Client: The target is a bacterial mRNA interferase, a kind of toxin that cuts messenger RNA. Its site spans helices, strands and loops, including the end of the chain.

The target sequence is: MANTSGSSPAVRRGEIWWVDFDPTQGAELRKRRPAVVITADGLNRARRTVVVVPLSSGPQPHPPIVVATPSAGQRSVAVCDQLRAVDKRRLVRNEGRLSGADLISIEEGIRRILAL

The starting binder, an 87-residue minibinder, is: SEQLKKLLEIAKNPNASIKELAKVFFNLIKIEDFSIEALEKAIEIYKGLRKRFKEDGQEIVLRLVKNFLSATEGELKEAKEEEKRNQ

Modelled complex:
Amino acid sequence: MANTSGSSPAVRRGEIWWVDFDPTQGAELRKRRPAVVITADGLNRARRTVVVVPLSSGPQPHPPIVVATPSAGQRSVAVCDQLRAVDKRRLVRNEGRLSGADLISIEEGIRRILAL
Amino acid sequence: SEQLKKLLEIAKNPNASIKELAKVFFNLIKIEDFSIEALEKAIEIYKGLRKRFKEDGQEIVLRLVKNFLSATEGELKEAKEEEKRNQ
């Protein structure tokens, strides 16, 4: 603890972050949406990029594409086919964590979508 | 490394299935070796995957491969710049 601070905050698997998804050049309208980090913590620490899955409250669950995530809210779903790699700098605010059960559901959805 | 060589062989194999190529991708992103040699090999693998997923119309995984290729190219540039400063 005598040494430095000033590293970017750690980003951990299962954390919900507000993410700036819309790289609109010069536009004032931006889409900032919640998303859950699904990459392992070793990779999250080592890389500039993490993989996230957007969360939404509008769609009804339709596994494997849209998976219920009740630990983030009664109507919360993960839109698994919109997973993407994002630069950590786009993660602007931590909102907590999904349950382990919700993460398992997301992982299964992704595996089915990617034919794994 | 031996793991990277194996992944490259699969990525270059024209008979590899889309499922096998997806496994190459997800194994590659788990590798925590960030030496210049490893980064260069990873980039070669990502480029092979990009070609195959584009040809087979795998839009979702293609998007991820492109994102990780770009990130890895940035990491290589930084590694080479750091090596240069240590001379």
């Amino acid at each position: 603890m005598a040494n430095t601070s000033g590293s970017s905050p750690a980003v951990r698997r299962g954390e919900i972050w507000w993410v700036d998804f819309d790289p609109t050049q010069g536009a004032e309208l931006r889409k900032r949406r919640p998303a859950v980090v699904i990459t392992a913590d070793g990779l999250n620490r080592a890389r500039r990029t993490v993989v996230v899955v957007p969360l939404s409250s509008g769609p009804q669950p339709h596994p494997p594409i849209v998976v219920a995530t009740p630990s983030a809210g009664q109507r919360s779903v993960a839109v698994c086919d919109q997973l993407r790699a994002v630069d950590k700098r786009r993660l602007v605010r931590n909102e907590g964590r999904l349950s382990g059960a919700d993460l398992i559901s997301i992982e299964e959805g992704i595996r089915r979508i990617l034919a794994l | 490394s031996e793991q990277l060589k194996k992944l490259l062989e699969i990525a270059k194999n024209p008979n590899a299935s889309i499922k096998e190529l997806a496994k190459v991708f997800f194994n590659l992103i788990k590798i925590e070796d960030f030496s210049i040699e490893a980064l260069e090999k990873a980039i070669e693998i990502y480029k092979g995957l990009r070609k195959r997923f584009k040809e087979d119309g795998q839009e979702i995984v293609l998007r991820l491969v492109k994102n990780f290729l770009s990130a890895t190219e940035g990491e290589l540039k930084e590694a080479k710049e750091e090596e240069k400063r240590n001379q």

How do they meet?

Consultant: Every structure and outcome here comes from computation, with no assay behind it. The binder's helix 2 lies against target L114 and L116, and the following loop meets target G42, A46 and R47. Helix 4 runs past target D81 through A85 and on to R47 and R48. Each design is compared with the best so far, the incumbent, which at first is the starting binder.

Client: Would L64Q likely compromise the binder's hold on the target?

Consultant: Yes, the predicted hold weakens. Binder L64, in helix 4, rests against target L83 and R84, while the glutamine design has no reliable pose. A polar amide probably suits that partly greasy surface less well.

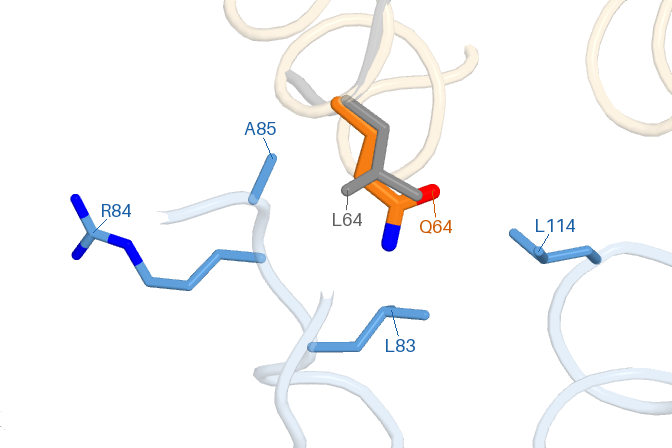
L64Q laid onto the incumbent's pose, with the old side chain gray, the new one orange, and target L83, R84, A85 and L114 blue. Throughout, dashed lines are the polar contacts of just the one model drawn; the discussion ignores those that don't recur across predictions.

Client: Does N67L compromise recognition of the target?

Consultant: Yes, predicted recognition suffers badly. Binder N67, in helix 4, hydrogen bonds to the backbone of target A85. A leucine side chain cannot make that bond and may offer nothing in exchange, though this design's placement is too uncertain to tell.

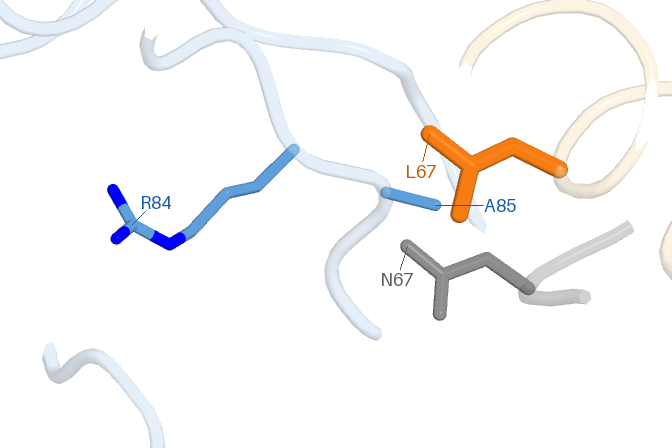
N67L beside target R84 and A85.

Client: What happens to affinity when L64D is introduced?

Consultant: Predicted affinity falls sharply, and no dependable pose emerges. Aspartate is short and charged, so it probably loses leucine's packing against target L83 and R84 while being costly to remove from water.

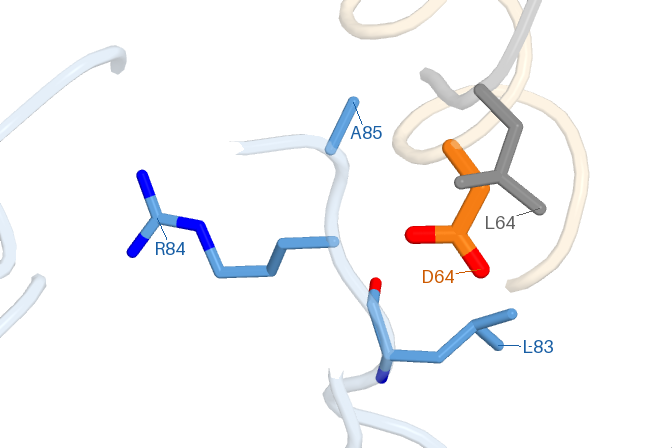
L64D beside target L83, R84 and A85.

Client: Imagine a design that differs from the incumbent only by R63H. How would its affinity compare?

Consultant: It is expected to be lower. From helix 4, binder R63 hydrogen bonds to the backbone of target D81 and L83. The histidine design cannot be placed with confidence, but its shorter side chain plausibly fails to bridge those groups.

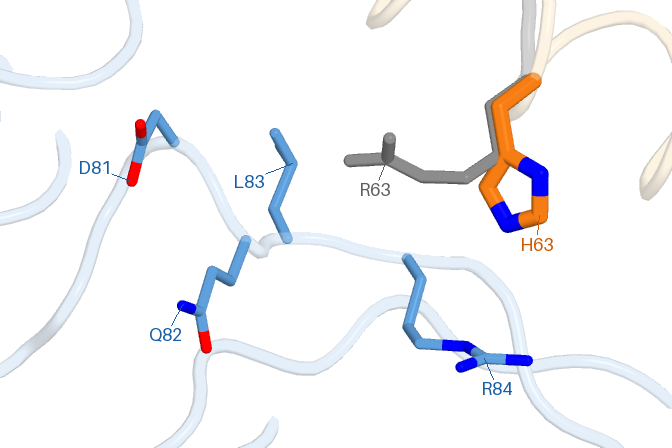
R63H laid onto the incumbent's pose, near target D81, Q82, L83 and R84.

Client: Would I31V likely loosen the hold?

Consultant: Unlikely; the modelled hold stays about the same. This binder loop residue only grazes target L43, whether isoleucine or valine, so trimming it removes little. Binder T72 loses its hydrogen bond to target R47 without evident cost.

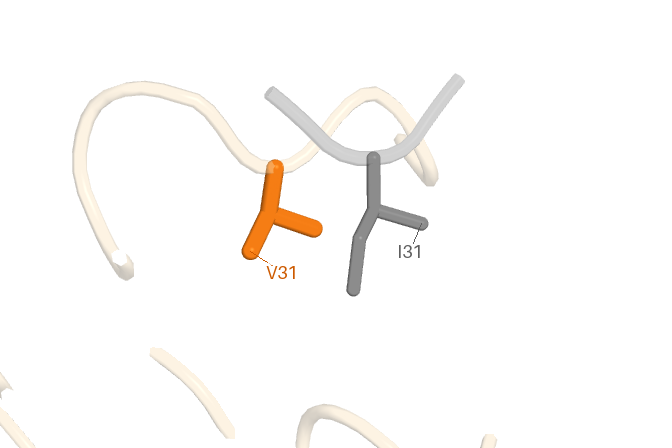
I31V, with no target residue close enough to be drawn.

Client: Does I60K compromise recognition?

Consultant: Yes, recognition is predicted to decline. Binder I60, in helix 4, sits against target L114. Lysine brings a charge to that hydrophobic contact, a likely mismatch, although there is no trustworthy pose to confirm it.

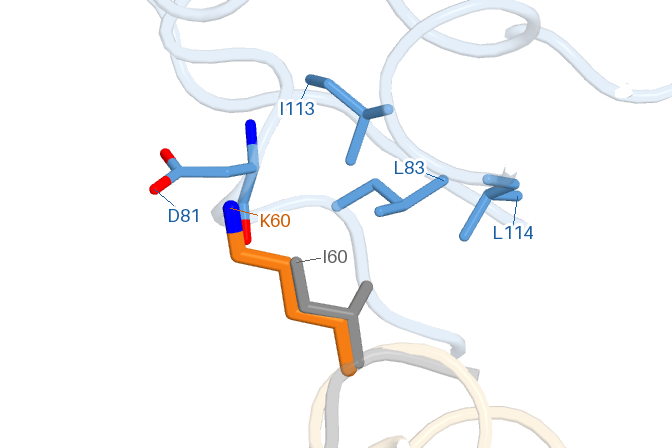
I60K laid onto the incumbent's pose, near target D81, L83, I113 and L114.

Client: What happens to affinity with N67Y?

Consultant: Computed affinity holds steady. Tyrosine gives up the hydrogen bond to target A85, but bonds to the backbone of target D87 and lies against Q25, T49, A85 and V86. Binder I29 also gains contact with target L43, and binder F68 with target T49. These replacements may explain why tyrosine is tolerated where leucine is not.

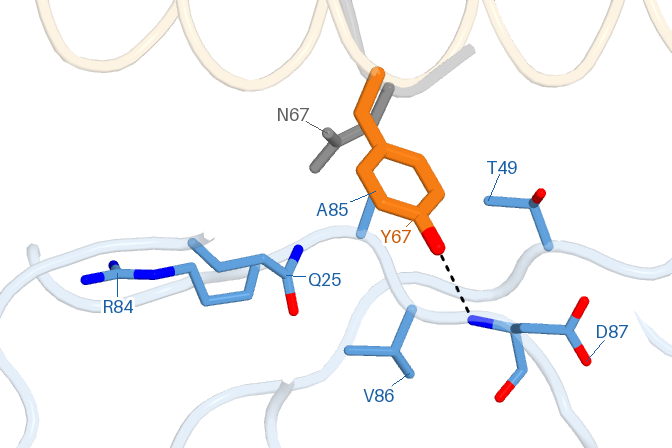
N67Y among target Q25, T49, A85, V86 and D87.

Client: Suppose the only difference is I29D. How would affinity compare?

Consultant: It is predicted to be comparable. Binder I29, in helix 2, just brushes target L43 and R47. Aspartate settles against target T39 and L43, while binder F34 loses contact with target A46. The gain and loss may cancel.

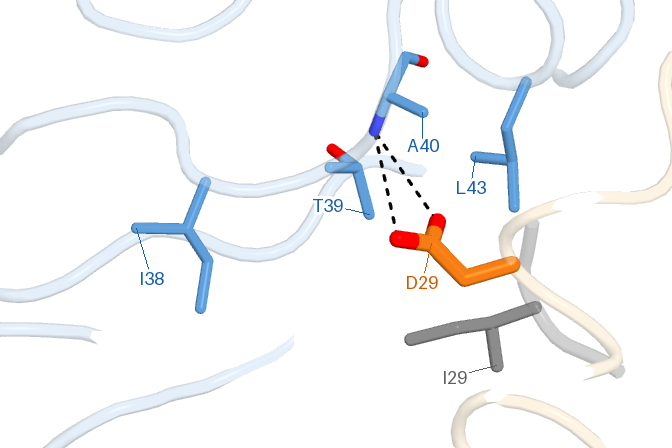
I29D near target I38, T39, A40 and L43, with the old binder laid onto the new pose.

Client: Would E78Q likely compromise the hold?

Consultant: Unlikely; the expected hold is much the same. Binder E78, in helix 4, forms a salt bridge with target R48. Glutamine drops the charge but still leans on that arginine, suggesting this charge pair is dispensable. The starting binder remains the incumbent.

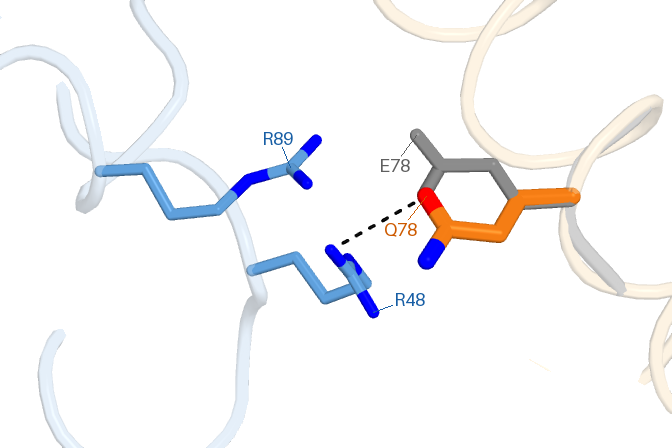
E78Q near target R48 and R89, with the old binder laid onto the new pose.

Client: Does L64W compromise recognition?

Consultant: No, predicted recognition improves greatly, and this design becomes the incumbent. Where leucine touches target L83 and R84, tryptophan spreads across D81, L83, I110, I113 and L114 and hydrogen bonds to the D81 backbone. Binder F25 gains contact with target L83, and binder F68 with target L83 and R84, though binder T72 loses its bond to target R47.

The large ring appears to fill a hydrophobic hollow that leucine only borders, with its NH available to the backbone. That reading also fits glutamine and aspartate, which offer polarity without the nonpolar bulk.

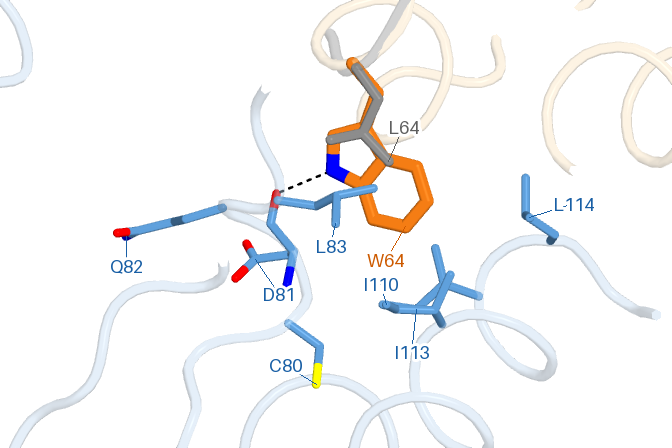
L64W among target D81, L83, I110, I113 and L114, with the old binder laid onto the new pose.

Client: With W64 in place, what happens to affinity when E75Y is introduced?

Consultant: Modelled affinity drops steeply. In this incumbent, binder E75 in helix 4 forms a salt bridge with target R47, lies against R48, and hydrogen bonds to the R48 backbone and to T49. Tyrosine merely rests on T49. Binder F25 also leaves target L83, and binder K30 loses a salt bridge with target E107. Losing the polar network with so little in return probably explains the drop.

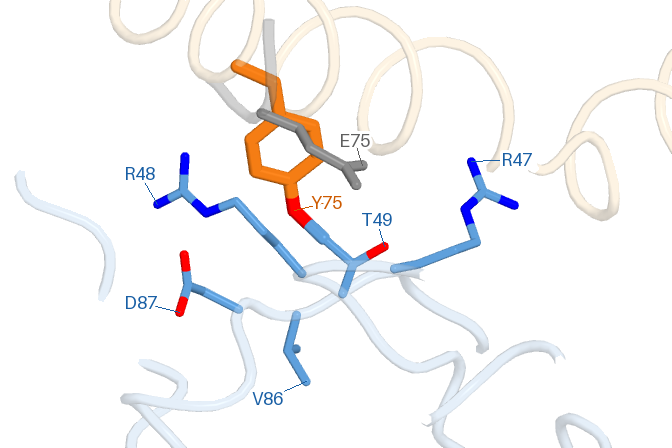
E75Y near target R47, R48, T49, V86 and D87.

Client: Imagine E75D as the only mutation to the incumbent. How would affinity compare?

Consultant: It is predicted to be far lower. Aspartate keeps the salt bridge with target R47 but, being one carbon shorter, apparently cannot reach R48 and T49. Binder F25 and F26 also lose contact with target L83 and R111, respectively. Charge alone seems insufficient here.

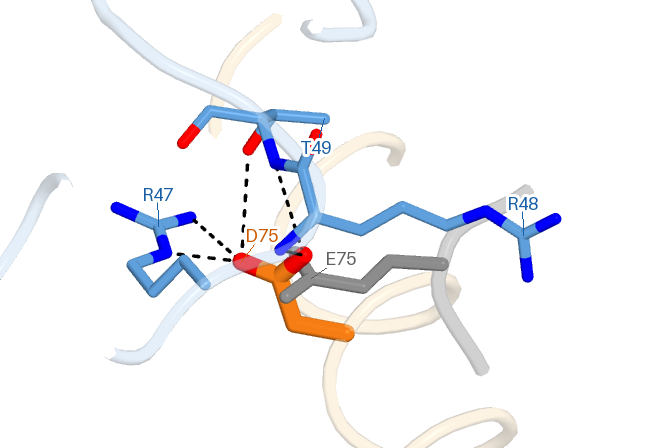
E75D beside target R47, R48 and T49.

Client: Would V61G likely weaken the hold?

Consultant: Unlikely; the computed hold hardly moves. Binder V61, in helix 4, contacts target L114, which glycine scarcely reaches. Binder Q58 now meets L114, perhaps compensating. Binder K19, F25 and K30 lose their respective contacts with target L116, L83 and E107, so those losses need not be damaging in themselves.

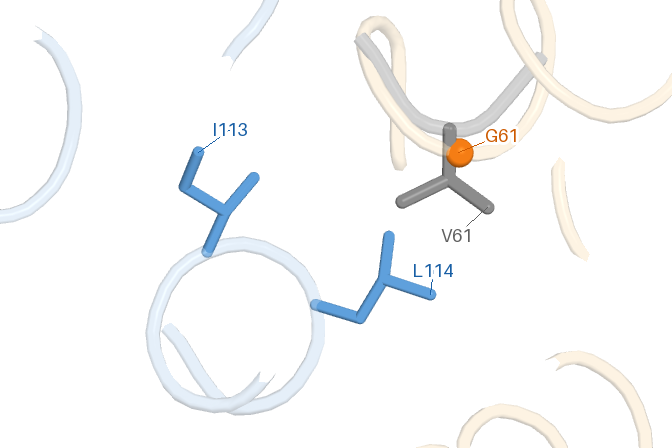
V61G beside target I113 and L114.

Client: Does L39V compromise recognition?

Consultant: No, predicted recognition is essentially unaffected. Binder L39, in helix 3, only skims target R47, and valine makes no lasting contact, so little seems at stake. Elsewhere, binder F34 gains target L43 and binder E75 bonds to the backbone of target T49, while binder F25 loses target L83.

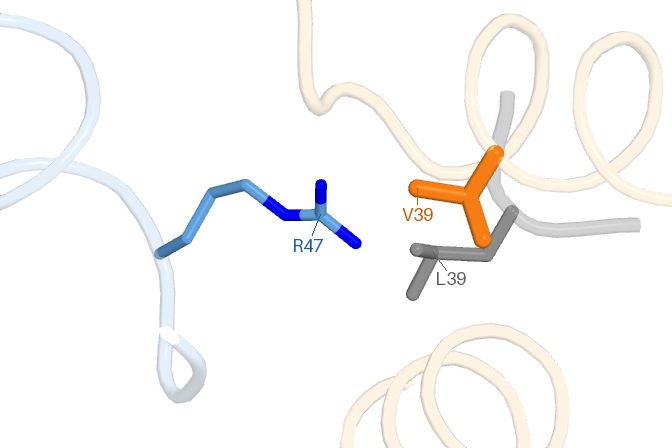
L39V near target R47.

Client: What does E75K do to affinity?

Consultant: Expected affinity falls a long way, and the pose becomes uncertain. Lysine puts a positive charge where glutamate engages target R47, R48 and T49. It probably both forfeits those bonds and repels the arginines.

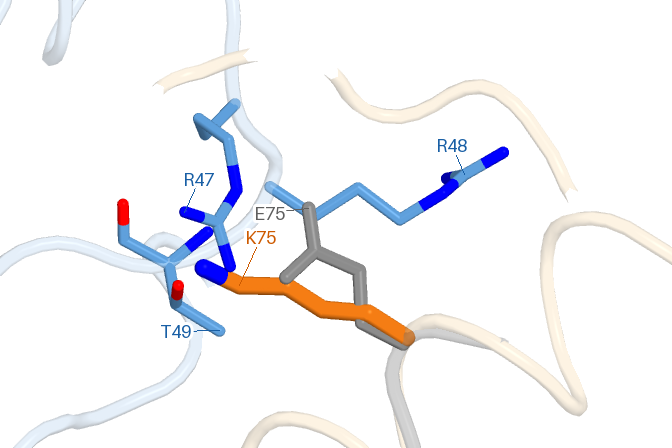
E75K laid onto the incumbent's pose, near target R47, R48 and T49.

Client: Picture the incumbent with only K19Y added. How would affinity compare?

Consultant: It is roughly unchanged in the prediction. At this helix 2 position, either lysine or tyrosine lies against target L116, presumably because both offer some nonpolar surface. New packing of binder F34 on target L43, and of binder E75 on target R47, brings no clear benefit.

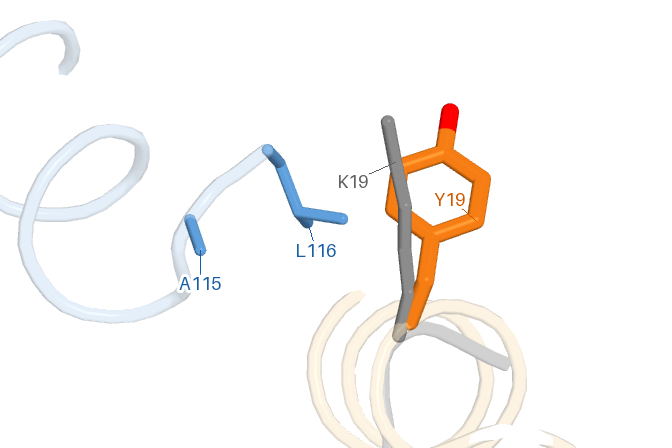
K19Y beside target A115 and L116.

Client: Would F68Y likely compromise the hold?

Consultant: Yes, the predicted hold is much weaker. Binder F68, in helix 4, nestles among target V51, L83, R84 and A85, and tyrosine retains only V51. Binder F25, F26 and K30 also lose their respective contacts with target L83, I110 and E107. The added hydroxyl may lack room or a bonding partner in this largely nonpolar spot, displacing the ring.

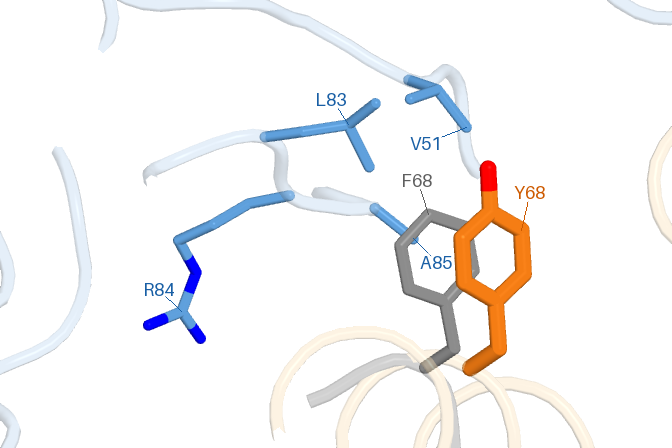
F68Y among target V51, L83, R84 and A85.

Client: Does F34P compromise recognition?

Consultant: No, modelled recognition improves, making F34P+L64W the incumbent. In the binder's loop, F34 touches target A46 and R47, whereas proline touches only A46. The contacts do not explain the gain. Proline restricts backbone motion and might steady the loop, but that is conjecture.

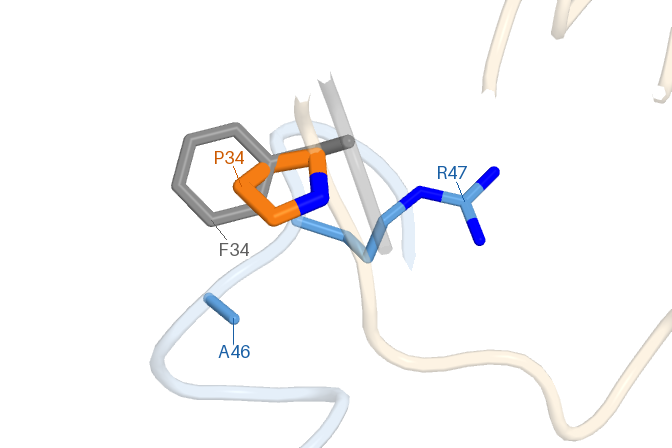
F34P beside target A46 and R47.

Client: What happens to affinity when E75Y is introduced into this incumbent?

Consultant: Predicted affinity holds steady, so the incumbent keeps E75. Tyrosine lacks glutamate's salt bridge to target R47 and hydrogen bond to T49, yet here it preserves the packing on R47, R48 and T49 and the bond to the R48 backbone. A backbone hydrogen bond to target R47 passes from binder I31 to D33, and binder E78 loses contact with target R48.

The two E75Y designs differ only by F34P, so proline may give this region room to accommodate the ring. A mutation's effect can depend heavily on the rest of the binder.

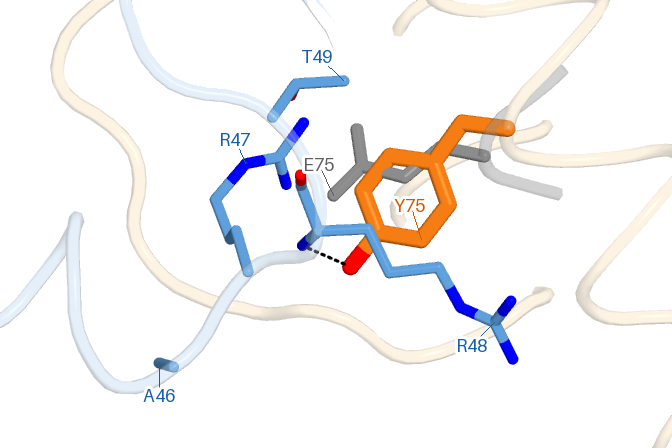
E75Y near target A46, R47, R48 and T49.

Client: Which design is best overall?

Consultant: It is F34P+L64W, which has a confidently modelled interface and is predicted to bind far better than the starting binder.

Its sequence is: SEQLKKLLEIAKNPNASIKELAKVFFNLIKIEDPSIEALEKAIEIYKGLRKRFKEDGQEIVLRWVKNFLSATEGELKEAKEEEKRNQ

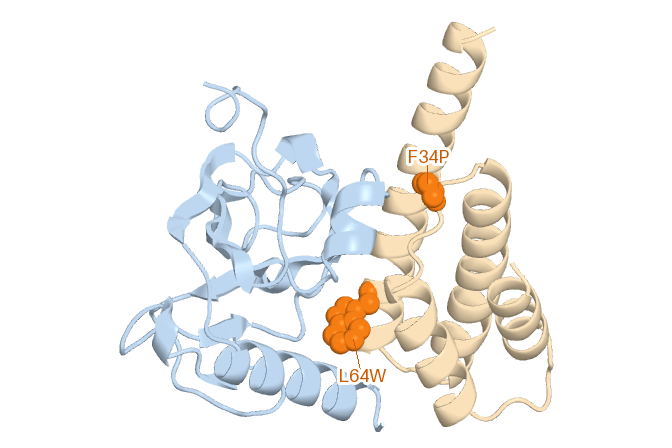
The whole final complex, with the target pale blue, the binder pale orange, and the side chains of F34P+L64W as orange spheres.

Client: What does this target want from a binder?

Consultant: The predictions favor an interface carried by helix 4. Binder position 64 does best with tryptophan, reaching target L83, I110, I113 and L114 while bonding to the D81 backbone. Around it, they favor hydrophobic I60, phenylalanine at 68, and side chains that hydrogen bond to the target's backbone: arginine at 63, and asparagine or tyrosine at 67.

At binder position 75, they favor engaging target R47, R48 and T49 together, which glutamate does with either residue at 34 and tyrosine does only alongside P34. That proline is preferred in its own right. Binder A22, F25 and F26 add hydrophobic cover around target L114, though no mutation tests them. Binder positions 19, 29, 31, 39, 61 and 78 each tolerate the one substitution tried.

The predictions argue against smaller polar residues at 64, lysine at 60 or 75, shorter side chains at 63 or 75, leucine at 67, and a hydroxyl on the ring at 68.